The chemical problem at this site is that it wants several things at once. The surface is mostly helical, with some loop at its edges, and it puts a tryptophan and several leucines, which want greasy cover, among acidic side chains and arginines, which want partners of opposite charge. A binder has to bury the one without stranding the other. The target is a putative toxin component of a bacterial toxin-antitoxin system, from the PIN family, whose members are typically nucleases that cut RNA. The binder is a nanobody. Everything here, poses and binding outcomes alike, came out of a computer model, and none of it was measured at the bench.

Target sequence: MRTLVLDTNVLVSGILSEHGPPGWIVDLVMARELATAYDSRIIAEYRDVLARTELKLSPERVNRVLFAIQDAGVLVTPLPWPVALPDADDEPFLASAKAAGAPLVTGNLRHYPTASRCGVTVLSPRQFLETLRDRPGGQRGPGAGDMR

Starting nanobody: QVQLVESGGGLVQPGGSLRLSCAASGSILRVIRMGWYRQAPGKQRELVAHITSDGYTDYADSVKGRFTISRDNAKNTVYLQMNSLKPEDTAVYYCNERSYLVGLDGSGIIEFFDSWGQGTQVTVSS

This is the structural model for those sequences.
């Protein structure tokens, strides 16, 4: 089971629109096919953002989403991030991705400049889904799909 | 690819009940979720209900308390029990499956599928 850190913008986009890559990722999380990594700051942000009245999400749906994230997820306690980010509120996502050894998936790569990533893989939702499709379906590895 | 076979539609009086079923082919596919959508004439297709592979359900507000989605995991079949039907429920009901194909050695995802049935008419006549 693959692990990711899910930027809030992907979570919101996936809940509001089921047809695009964010919607596929949220579906996979809800089905326990993906594990999310998070810290306490990330869960608090998810709860705060999903509760906003303009999103018009029922409390029941918000609670199910947050439960699925935590039920199959990995709570991490990351170290402080050593490099300044354009928005300091984005630090928990990179720090948790580093702590979990997992990619960070975001709808806005500009929030995470390459110089600030410190070895964390940062992907768009589409890029992340492609990693699921490519492993290990590539042209490498002895015997993978070779004779069968 | 995925073959979805729907049944159970028909004509019913207000207050009546119908049970829709949708059987999915593709024992080699990993099912993420199944559900029902409906489309009335002149309207956009809308979600009625989902059920995930682990049994979580979600319903449109307009059907909550009246409709129940369920799944037989062994048969890869989803059901929609529709009670207390109203003329507003008149629509073509479509089964949907979101799934993926795993490689022959069980590693990696080859493809994602968002599959739809042909639709079954539900008519609630006053």
């Amino acid at each position: 089971m693959r692990t990711l850190v899910l930027d809030t913008n992907v979570l919101v986009s996936g809940i509001l629109s089921e047809h695009g890559p964010p919607g596929w990722i949220v579906d996979l999380v809800m089905a326990r096919e993906l594990a999310t990594a998070y810290d306490s700051r990330i869960i608090a942000e998810y709860r705060d953002v999903l509760a906003r009245t303009e999103l018009k999400l029922s409390p029941e749906r918000v609670n199910r989403v947050l439960f699925a994230i935590q039920d199959a997820g990995v709570l991490v306690t990351p170290l402080p991030w050593p490099v300044a980010l354009p928005d300091a509120d984005d630090e928990p996502f990179l720090a948790s991705a580093k702590a979990a050894g997992a990619p960070l998936v975001t709808g806005n790569l500009r929030h995470y400049p390459t110089a600030s990533r410190c070895g964390v893989t940062v992907l768009s939702p589409r890029q992340f889904l492609e990693t699921l499709r490519d492993r290990p379906g590539g042209q490498r590895g002895p015997g993978a799909g070779d004779m069968r | 690819q995925v073959q979805l076979v729907e049944s159970g539609g028909g004509l019913v009086q207000p207050g009546g009940s119908l049970r829709l079923s949708c059987a999915a082919s593709g024992s080699i596919l990993r099912v993420i979720r199944m559900g029902w959508y409906r489309q009335a004439p002149g309207k956009q297709r809308e979600l009625v209900a989902h059920i995930t592979s682990d049994g979580y359900t979600d319903y449109a507000d307009s059907v909550k308390g009246r409709f129940t989605i369920s799944r037989d995991n062994a048969k890869n079949t989803v059901y929609l029990q529709m009670n207390s039907l109203k003329p507003e429920d008149t629509a073509v009901y479509y089964c949907n499956e979101r799934s993926y194909l795993v490689g022959l050695d069980g590693s990696g995802i080859i493809e994602f599928f968002d599959s739809w049935g042909q639709g079954t008419q539900v008519t609630v006549s006053s």

Residues are numbered straight along each chain as shown, not by an antibody scheme.

In the starting model, three binder arginines faced target acids: R30 paired with E33, R33 with E18 and D27, and R98 with D27, while R98 also hydrogen-bonded to the backbone of E18. In the other direction, binder D58 paired with target R61, and binder E111 with target R133. The greasy work fell to binder I32, over W24 and D27, and to binder F112, over W24, L28, L129 and R133. Binder Y100 lay against L28 and E33 and hydrogen-bonded to E33. Each mutant below is compared with the parent sequence, meaning the best design up to that point.

The first mutant was I32L + F113Y. With I32L + F113Y in place, binding to the target was predicted to be stronger than for the parent sequence. I32 in CDR1 had covered W24 and D27; L32 kept both and reached L28 as well. In CDR3, residue 113 only brushed W24, before and after. Binder Y37 gained a hydrogen bond to H19, while D58 lost its salt bridge to R61. Perhaps leucine's shape suited this greasy patch better, but the two edits were never separated. Both were carried forward.

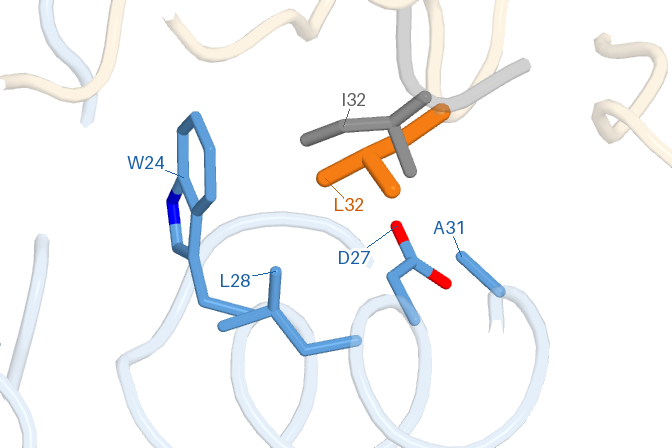
I32L beside target residues W24, D27, L28 and A31, with the old side chain in gray, the new one in orange and the target's residues in blue. Here and below, any dashes link polar atoms that lie close in one sampled model; the discussion ignores those that don't recur across predictions.

Next came Y56F + Y113N. Here's what Y56F + Y113N did to this binder, according to the model: it lowered affinity. Y56 in CDR2 had rested on the target arginines R61 and R64, and F56 kept only R64. N113 grazed W24 just as the tyrosine had. Binder D58 recovered its salt bridge to R61, but E111 lost the one to R133. Phenylalanine is tyrosine without the hydroxyl, so it may simply be less at home on such a polar, charged patch. The parent sequence stayed as it was.

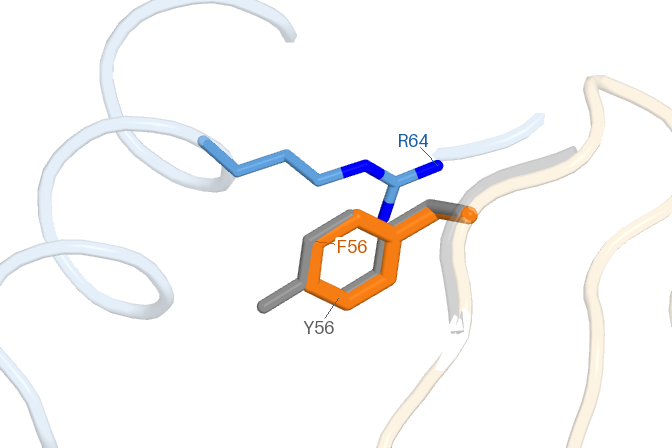
Y56F near target residue R64, with the old binder laid onto the new pose.

Then L32M + R98S. On the matter of L32M + R98S, predicted binding suffered, and badly. M32 held the same three residues as leucine, W24, D27 and L28. The visible change was at 98 in CDR3. There the arginine had hydrogen-bonded to H19 and to the backbone of E18, lain against W24 and paired with D27, whereas S98 only skimmed W24 and D27. Serine is probably too small to cover that ground. The parent sequence was kept.

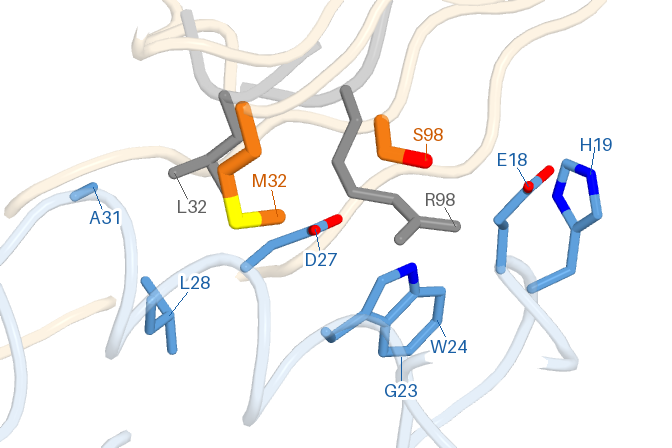
L32M and R98S beside target residues E18, H19, G23, W24, D27, L28 and A31.

The following mutant was Y56L + S99T. With Y56L + S99T in place, binding was predicted to be weaker than for the parent sequence. L56, like F56 before it, held R64 but let go of R61. At 99 in CDR3, serine and threonine alike just touched W24. Binder D58 regained its salt bridge to R61, and Y100 lost its contact with L28. Leucine offers neither a ring nor a polar group to the arginines, which may be the trouble. Neither edit was kept.

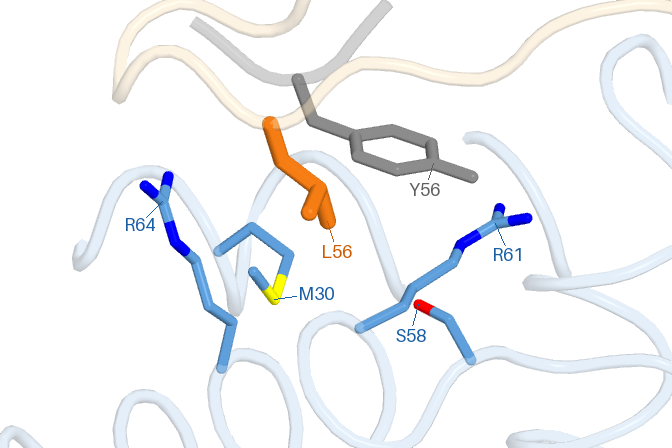
Y56L beside target residues M30, S58, R61 and R64.

S99D + I109E came next. Here's what S99D + I109E did to this binder in the model: it lowered affinity by a wide margin. The whole pose moved. I109 in CDR3 had sat on L28, while E109 lay instead against R133 and D134. D99 made no more of W24 than serine had, and binder E111 lost its salt bridge to R133. One possible reason is charge, since E109 ended up beside the acidic D134, although R133 next door should have offset some of that. Both edits were dropped.

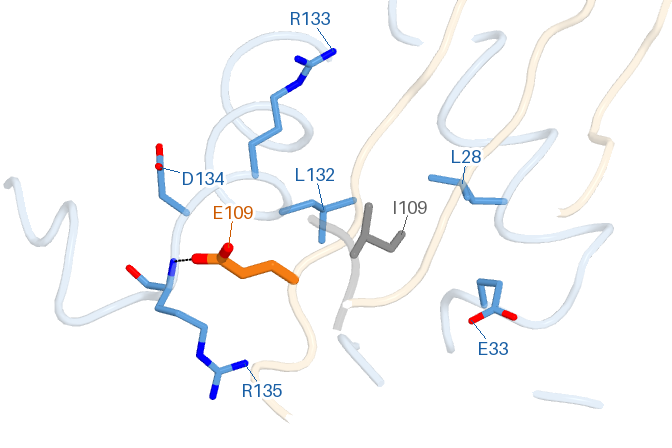
I109E beside target residues L28, E33, L132, R133, D134 and R135.

After that, S53P + I110L. On the matter of S53P + I110L, predicted binding improved. S53 in CDR2 had made no lasting contact with the target, and P53 covered D27, M30 and A31. In CDR3, I110 had only brushed the target's R133, D134 and R135, while L110 settled against D134. Binder D54 also came to rest on M30. I109 lost its contact with L28, so the gain had a cost. Proline's greasy ring probably suits M30 and A31, though I110L may have helped. Both edits joined the parent sequence.

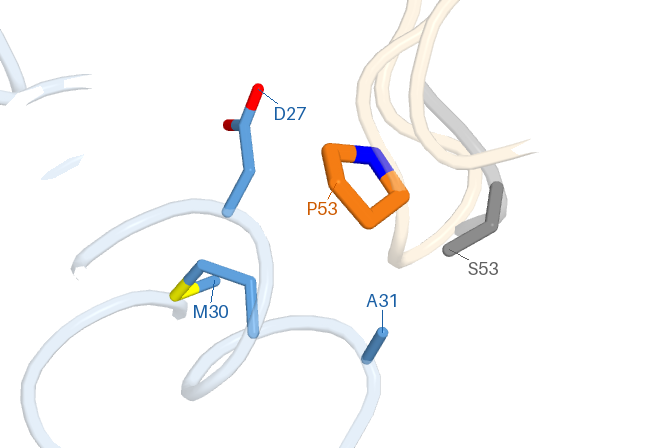
S53P beside target residues D27, M30 and A31.

The next mutant, P53S + Y56N, put the old serine back and changed its neighbor. With P53S + Y56N in place, binding was predicted to be far weaker than for the parent sequence. S53 again held nothing steadily, so D27, M30 and A31 lost that cover. Y56 had been lying across E60, R61 and R64, and N56 kept only R64. Binder D54 lost its salt bridge to R64 and its backbone hydrogen bond to the same residue. Asparagine is polar but small and has no ring, so it likely covers too little here. How much each edit cost can't be told. The parent sequence stood.

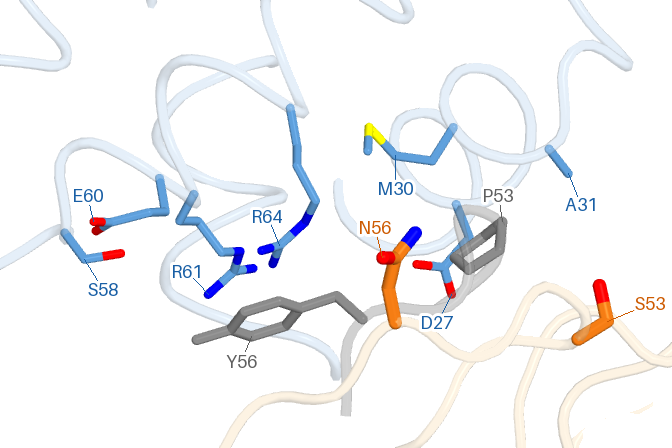
P53S and Y56N beside target residues D27, M30, A31, S58, E60, R61 and R64.

Next, D54M + D114N. Here's what D54M + D114N was predicted to do to this binder: it lowered affinity sharply. D54 had rested on M30, paired with R64 and hydrogen-bonded to R64 through its backbone. M54 kept none of that and merely grazed R32. In CDR3, N114 actually gained contact with W24. Meanwhile P53 lost D27, M30 and A31. Methionine has no charge to offer R64, which is the plainest likely reason. Both edits were set aside.

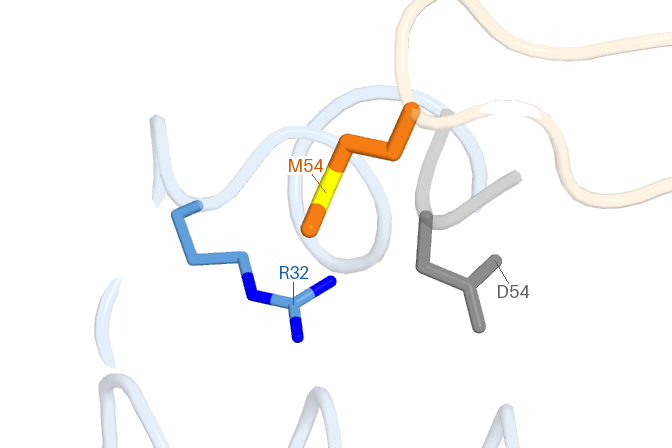
D54M near target residue R32, with the old binder laid onto the new pose.

Then Y100W + S115R. On the matter of Y100W + S115R, predicted binding suffered heavily. W100 in CDR3 still covered L28 and E33, but the tyrosine's hydrogen bond to E33 was gone. Residue 115 had no steady contact in either form. Farther off, binder L32 lost D27, and P53 lost D27 and M30. The missing hydrogen bond is a fair suspect, perhaps along with tryptophan's extra bulk. The parent sequence was unchanged.

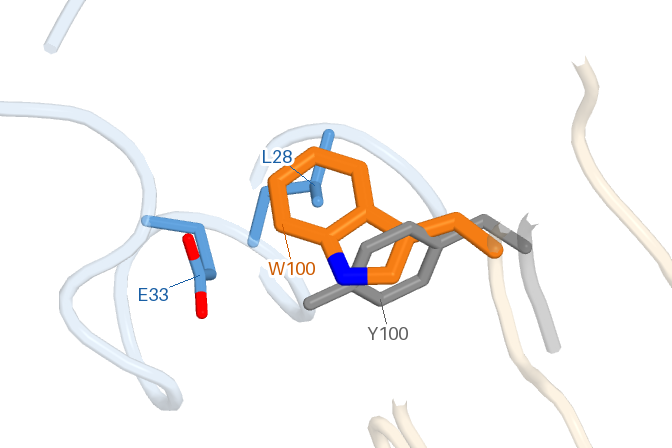
Y100W beside target residues L28 and E33.

P53W + Y113W followed. With P53W + Y113W in place, binding was predicted to be much weaker than for the parent sequence. The pose shifted. W53 held A31 but not D27 or M30, and W113 did no more than brush W24. Binder D54 lost its contact with M30 and its backbone hydrogen bond to R64. Tryptophan is probably too big for the place proline had filled. Proline stayed at 53 and tyrosine at 113.

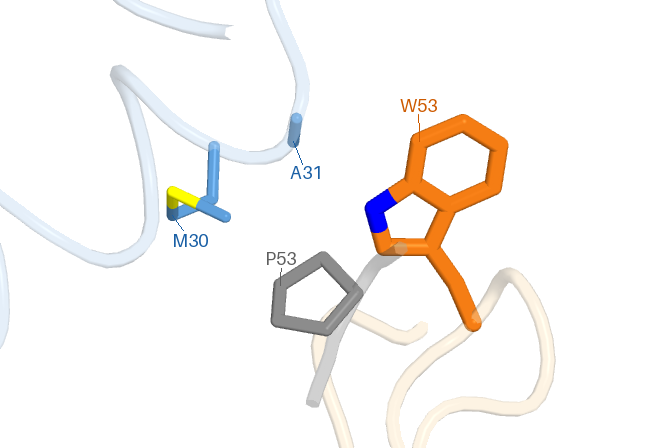
P53W near target residues M30 and A31, with the old binder laid onto the new pose.

The mutant after that was R30S + F112Y. Here's what R30S + F112Y did to this binder, by prediction: it lowered affinity by a large amount. R30 in CDR1 had paired with E33, and S30 held nothing steadily. Y112 in CDR3 kept W24, L129 and R133 but lost L28. P53 also came away from D27, M30 and A31. Serine has no charge with which to answer E33, and that may well be part of the loss. Neither edit was adopted.

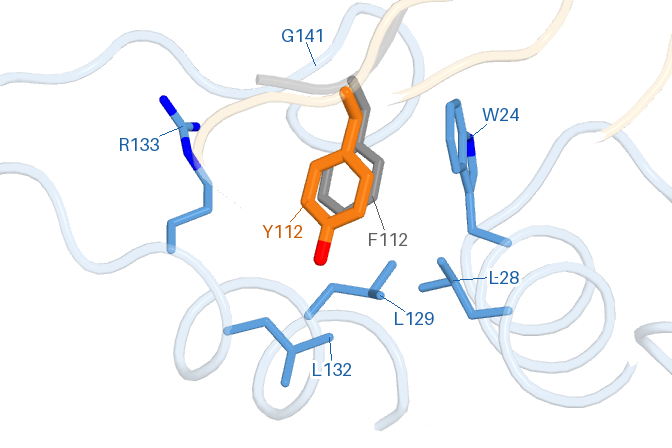
F112Y beside target residues W24, L28, L129, L132, R133 and G141.

Next, L32S + F112L. On the matter of L32S + F112L, predicted binding suffered severely. Two greasy anchors changed together, and the pose moved. S32 only skimmed W24 and D27 and lost L28. L112 kept W24 and L129 but gave up L28 and R133. P53 lost its contacts too. Serine is small and polar, a poor cover for tryptophan and leucine, and leucine lacks phenylalanine's broad ring. The parent sequence kept both original residues.

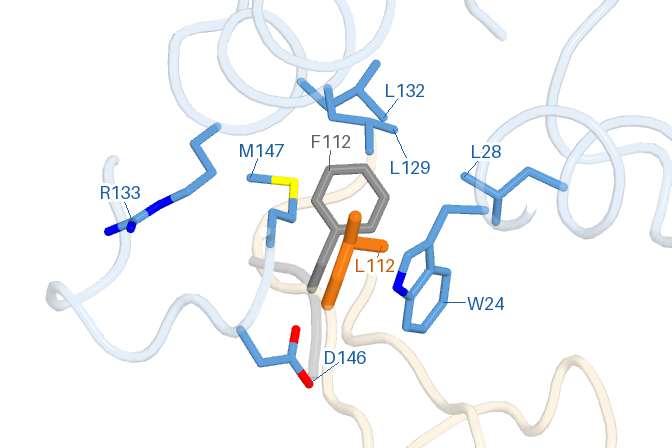
F112L beside target residues W24, L28, L129, L132, R133, D146 and M147.

R33F + P53T was next. With R33F + P53T in place, binding was predicted to be far weaker than for the parent sequence. The model didn't settle on a placement worth trusting, so there are no new contacts to read. In the parent, R33 in CDR1 had paired with E18 and D27, despite sitting near the like-charged R61, and P53 had covered D27, M30 and A31. Phenylalanine can't pair with those two acids, which is a reasonable guess at the problem. Both edits were left out.

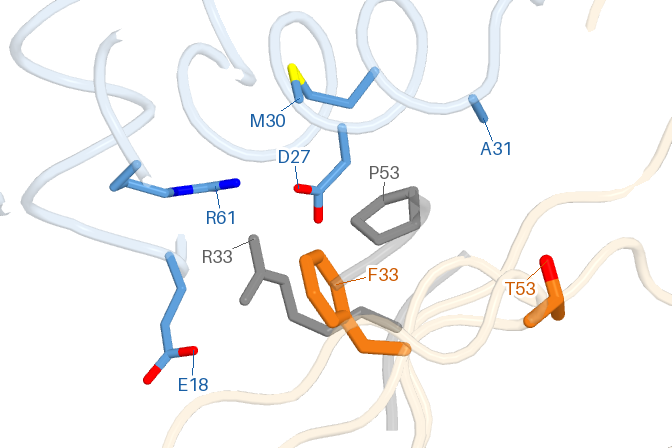
R33F and P53T near target residues E18, D27, M30, A31 and R61, with the mutant laid onto the parent's pose.

Then L101R + I109G, both in CDR3. Here's what L101R + I109G did to this binder in the model: it raised affinity. Residue 101 had no steady contact before or after. I109 had shared a backbone-to-backbone hydrogen bond with D134, and G109 only grazed L132, R133 and R135. Nearby, binder L110 formed a backbone-to-backbone hydrogen bond with L132, and F112 reached L132 too. Yet the salt bridges from R98 to D27 and from E111 to R133 were lost, so contacts alone don't settle why this scored as a gain. Glycine's small size may have let its neighbors sit closer. Both edits were carried forward.

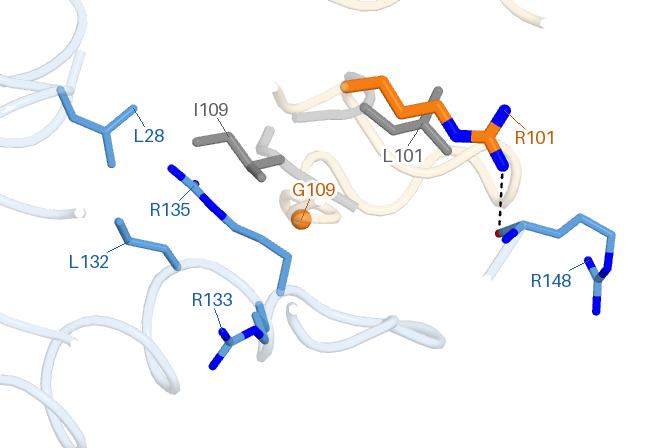
L101R and I109G beside target residues L28, L132, R133, R135 and R148.

The next mutant was Y56L + Y113Q. On the matter of Y56L + Y113Q, predicted binding suffered badly. By now Y56 hydrogen-bonded to S58 and lay over E60, R61 and R64. L56 kept the two arginines but lost S58 and E60. Q113 brushed W24 as tyrosine had. The pose shifted, and P53 lost D27 and M30. Leucine can't replace a side-chain hydrogen bond, which fits the result. Tyrosine stayed at both positions.

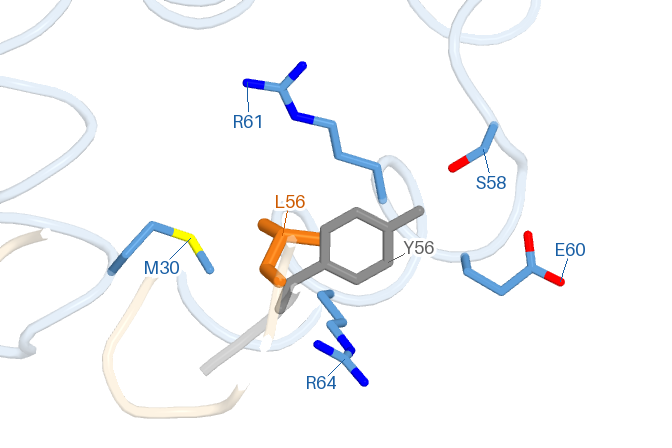
Y56L beside target residues M30, S58, E60, R61 and R64.

L32I + D54F came after it. With L32I + D54F in place, binding was predicted to be much weaker than for the parent sequence. Again the model gave no pose firm enough to read. What stood to be lost was L32's cover of W24, D27 and L28, and D54's salt bridges to R61 and R64. Phenylalanine carries no charge for those arginines, so D54F is a likely contributor, but L32I can't be cleared. Neither was kept.

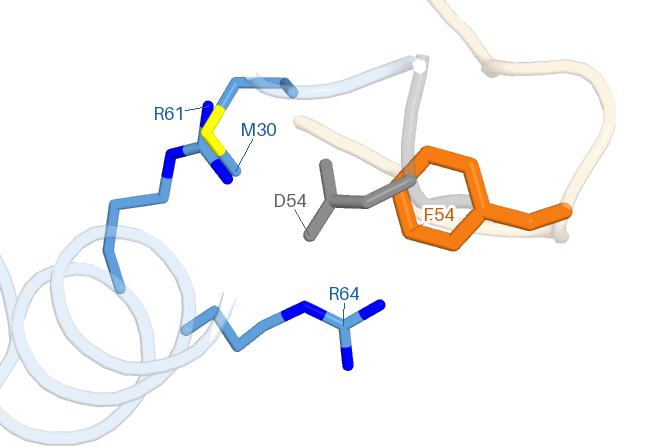
D54F near target residues M30, R61 and R64, with the mutant laid onto the parent's pose.

Next, R98M + S107F in CDR3. Here's what R98M + S107F was predicted to do to this binder: it raised affinity. R98 had already lost its salt bridge to D27, but it still hydrogen-bonded to the backbone of E18 and lay on E18 and W24. M98 gave up that hydrogen bond, kept both residues and added H19. S107 had touched P136, and F107 held nothing steadily. Binder Y37 and D114 each gained a hydrogen bond to H19, while R33 lost its salt bridge to E18. Methionine is long and greasy enough to cover W24, where serine had been too short. Both edits entered the parent sequence.

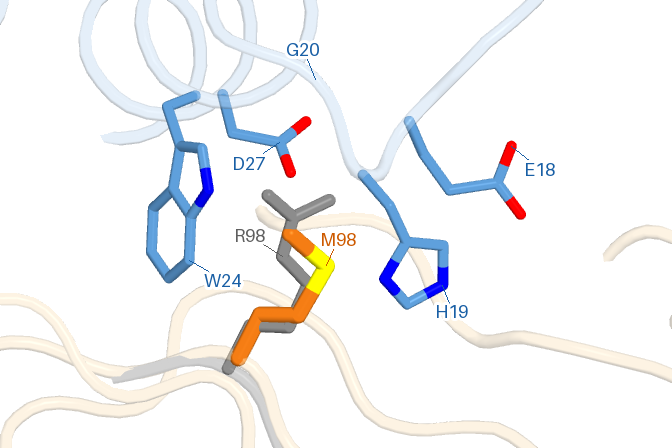
R98M beside target residues E18, H19, G20, W24 and D27.

Then Y56Q + S99E. On the matter of Y56Q + S99E, predicted binding suffered greatly. No dependable pose emerged, so the new contacts are unknown. The parent's Y56 had hydrogen-bonded to S58 and covered E60, R61 and R64, while S99 had only brushed W24. Glutamine is polar but has no aromatic ring, which may be what this spot missed. The parent sequence stood.

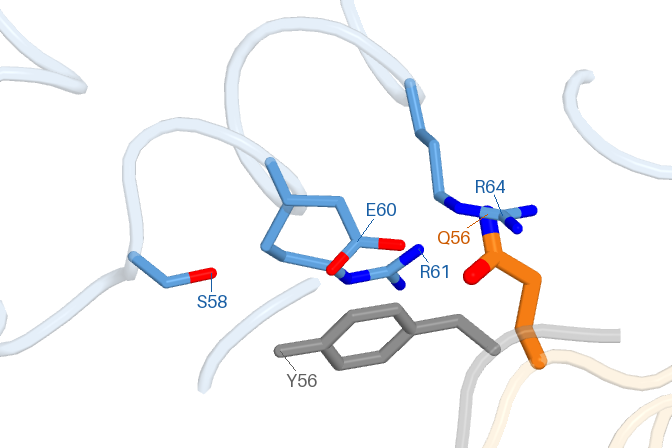
Y56Q near target residues S58, E60, R61 and R64, with the mutant laid onto the parent's pose.

That left the mutant carrying R98M + S107F as the best design overall. It differs from the start by I32L, S53P, R98M, L101R, S107F, I109G, I110L and F113Y, and its binding is predicted to be far stronger than the starting design's, with a confidently modelled interface.

Best design: QVQLVESGGGLVQPGGSLRLSCAASGSILRVLRMGWYRQAPGKQRELVAHITPDGYTDYADSVKGRFTISRDNAKNTVYLQMNSLKPEDTAVYYCNEMSYRVGLDGFGGLEFYDSWGQGTQVTVSS

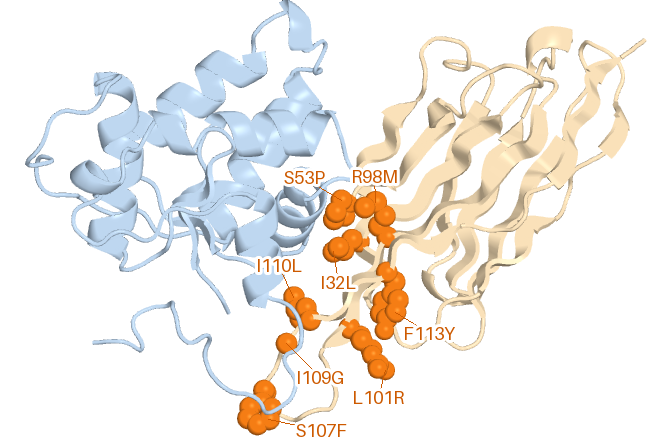
The whole final complex, with the target in pale blue, the binder in pale orange and the side chains that differ from the start as orange spheres.

So what does this target want from a binder? Every mutant carried two edits, so these are leanings of the predictions, not proofs about single residues.

The clearest position is 56. Phenylalanine, leucine, asparagine and glutamine all came with predicted losses, alongside various partners. The predictions favor tyrosine there, with a ring over R61 and R64 and a hydroxyl in polar company.

Around W24, D27 and L28, they favor leucine at 32 and phenylalanine at 112. Serine at 32, and tyrosine or leucine at 112, all fell in losing pairs. At 53, proline over D27, M30 and A31 looks best, since serine, threonine and tryptophan each appeared in a large predicted loss.

Charge matters at the edges. The predictions favor keeping arginine at 30 for E33, arginine at 33 for D27, and aspartate at 54 for R61 and R64. Tyrosine at 100 should stay as well, for its hydrogen bond to E33.

Position 98 is subtler. It needs length and cover over W24 more than it needs a charge: methionine was in a winning pair, serine in a losing one. At 109, glycine was in a winning pair and glutamate in a losing one. At 99, threonine, aspartate and glutamate never appeared in a gain, so serine is the safer choice.

What to avoid, then, is a small polar residue where the target shows grease, a neutral one where it shows charge, and extra bulk at 53 or 100, where the fit already looks close.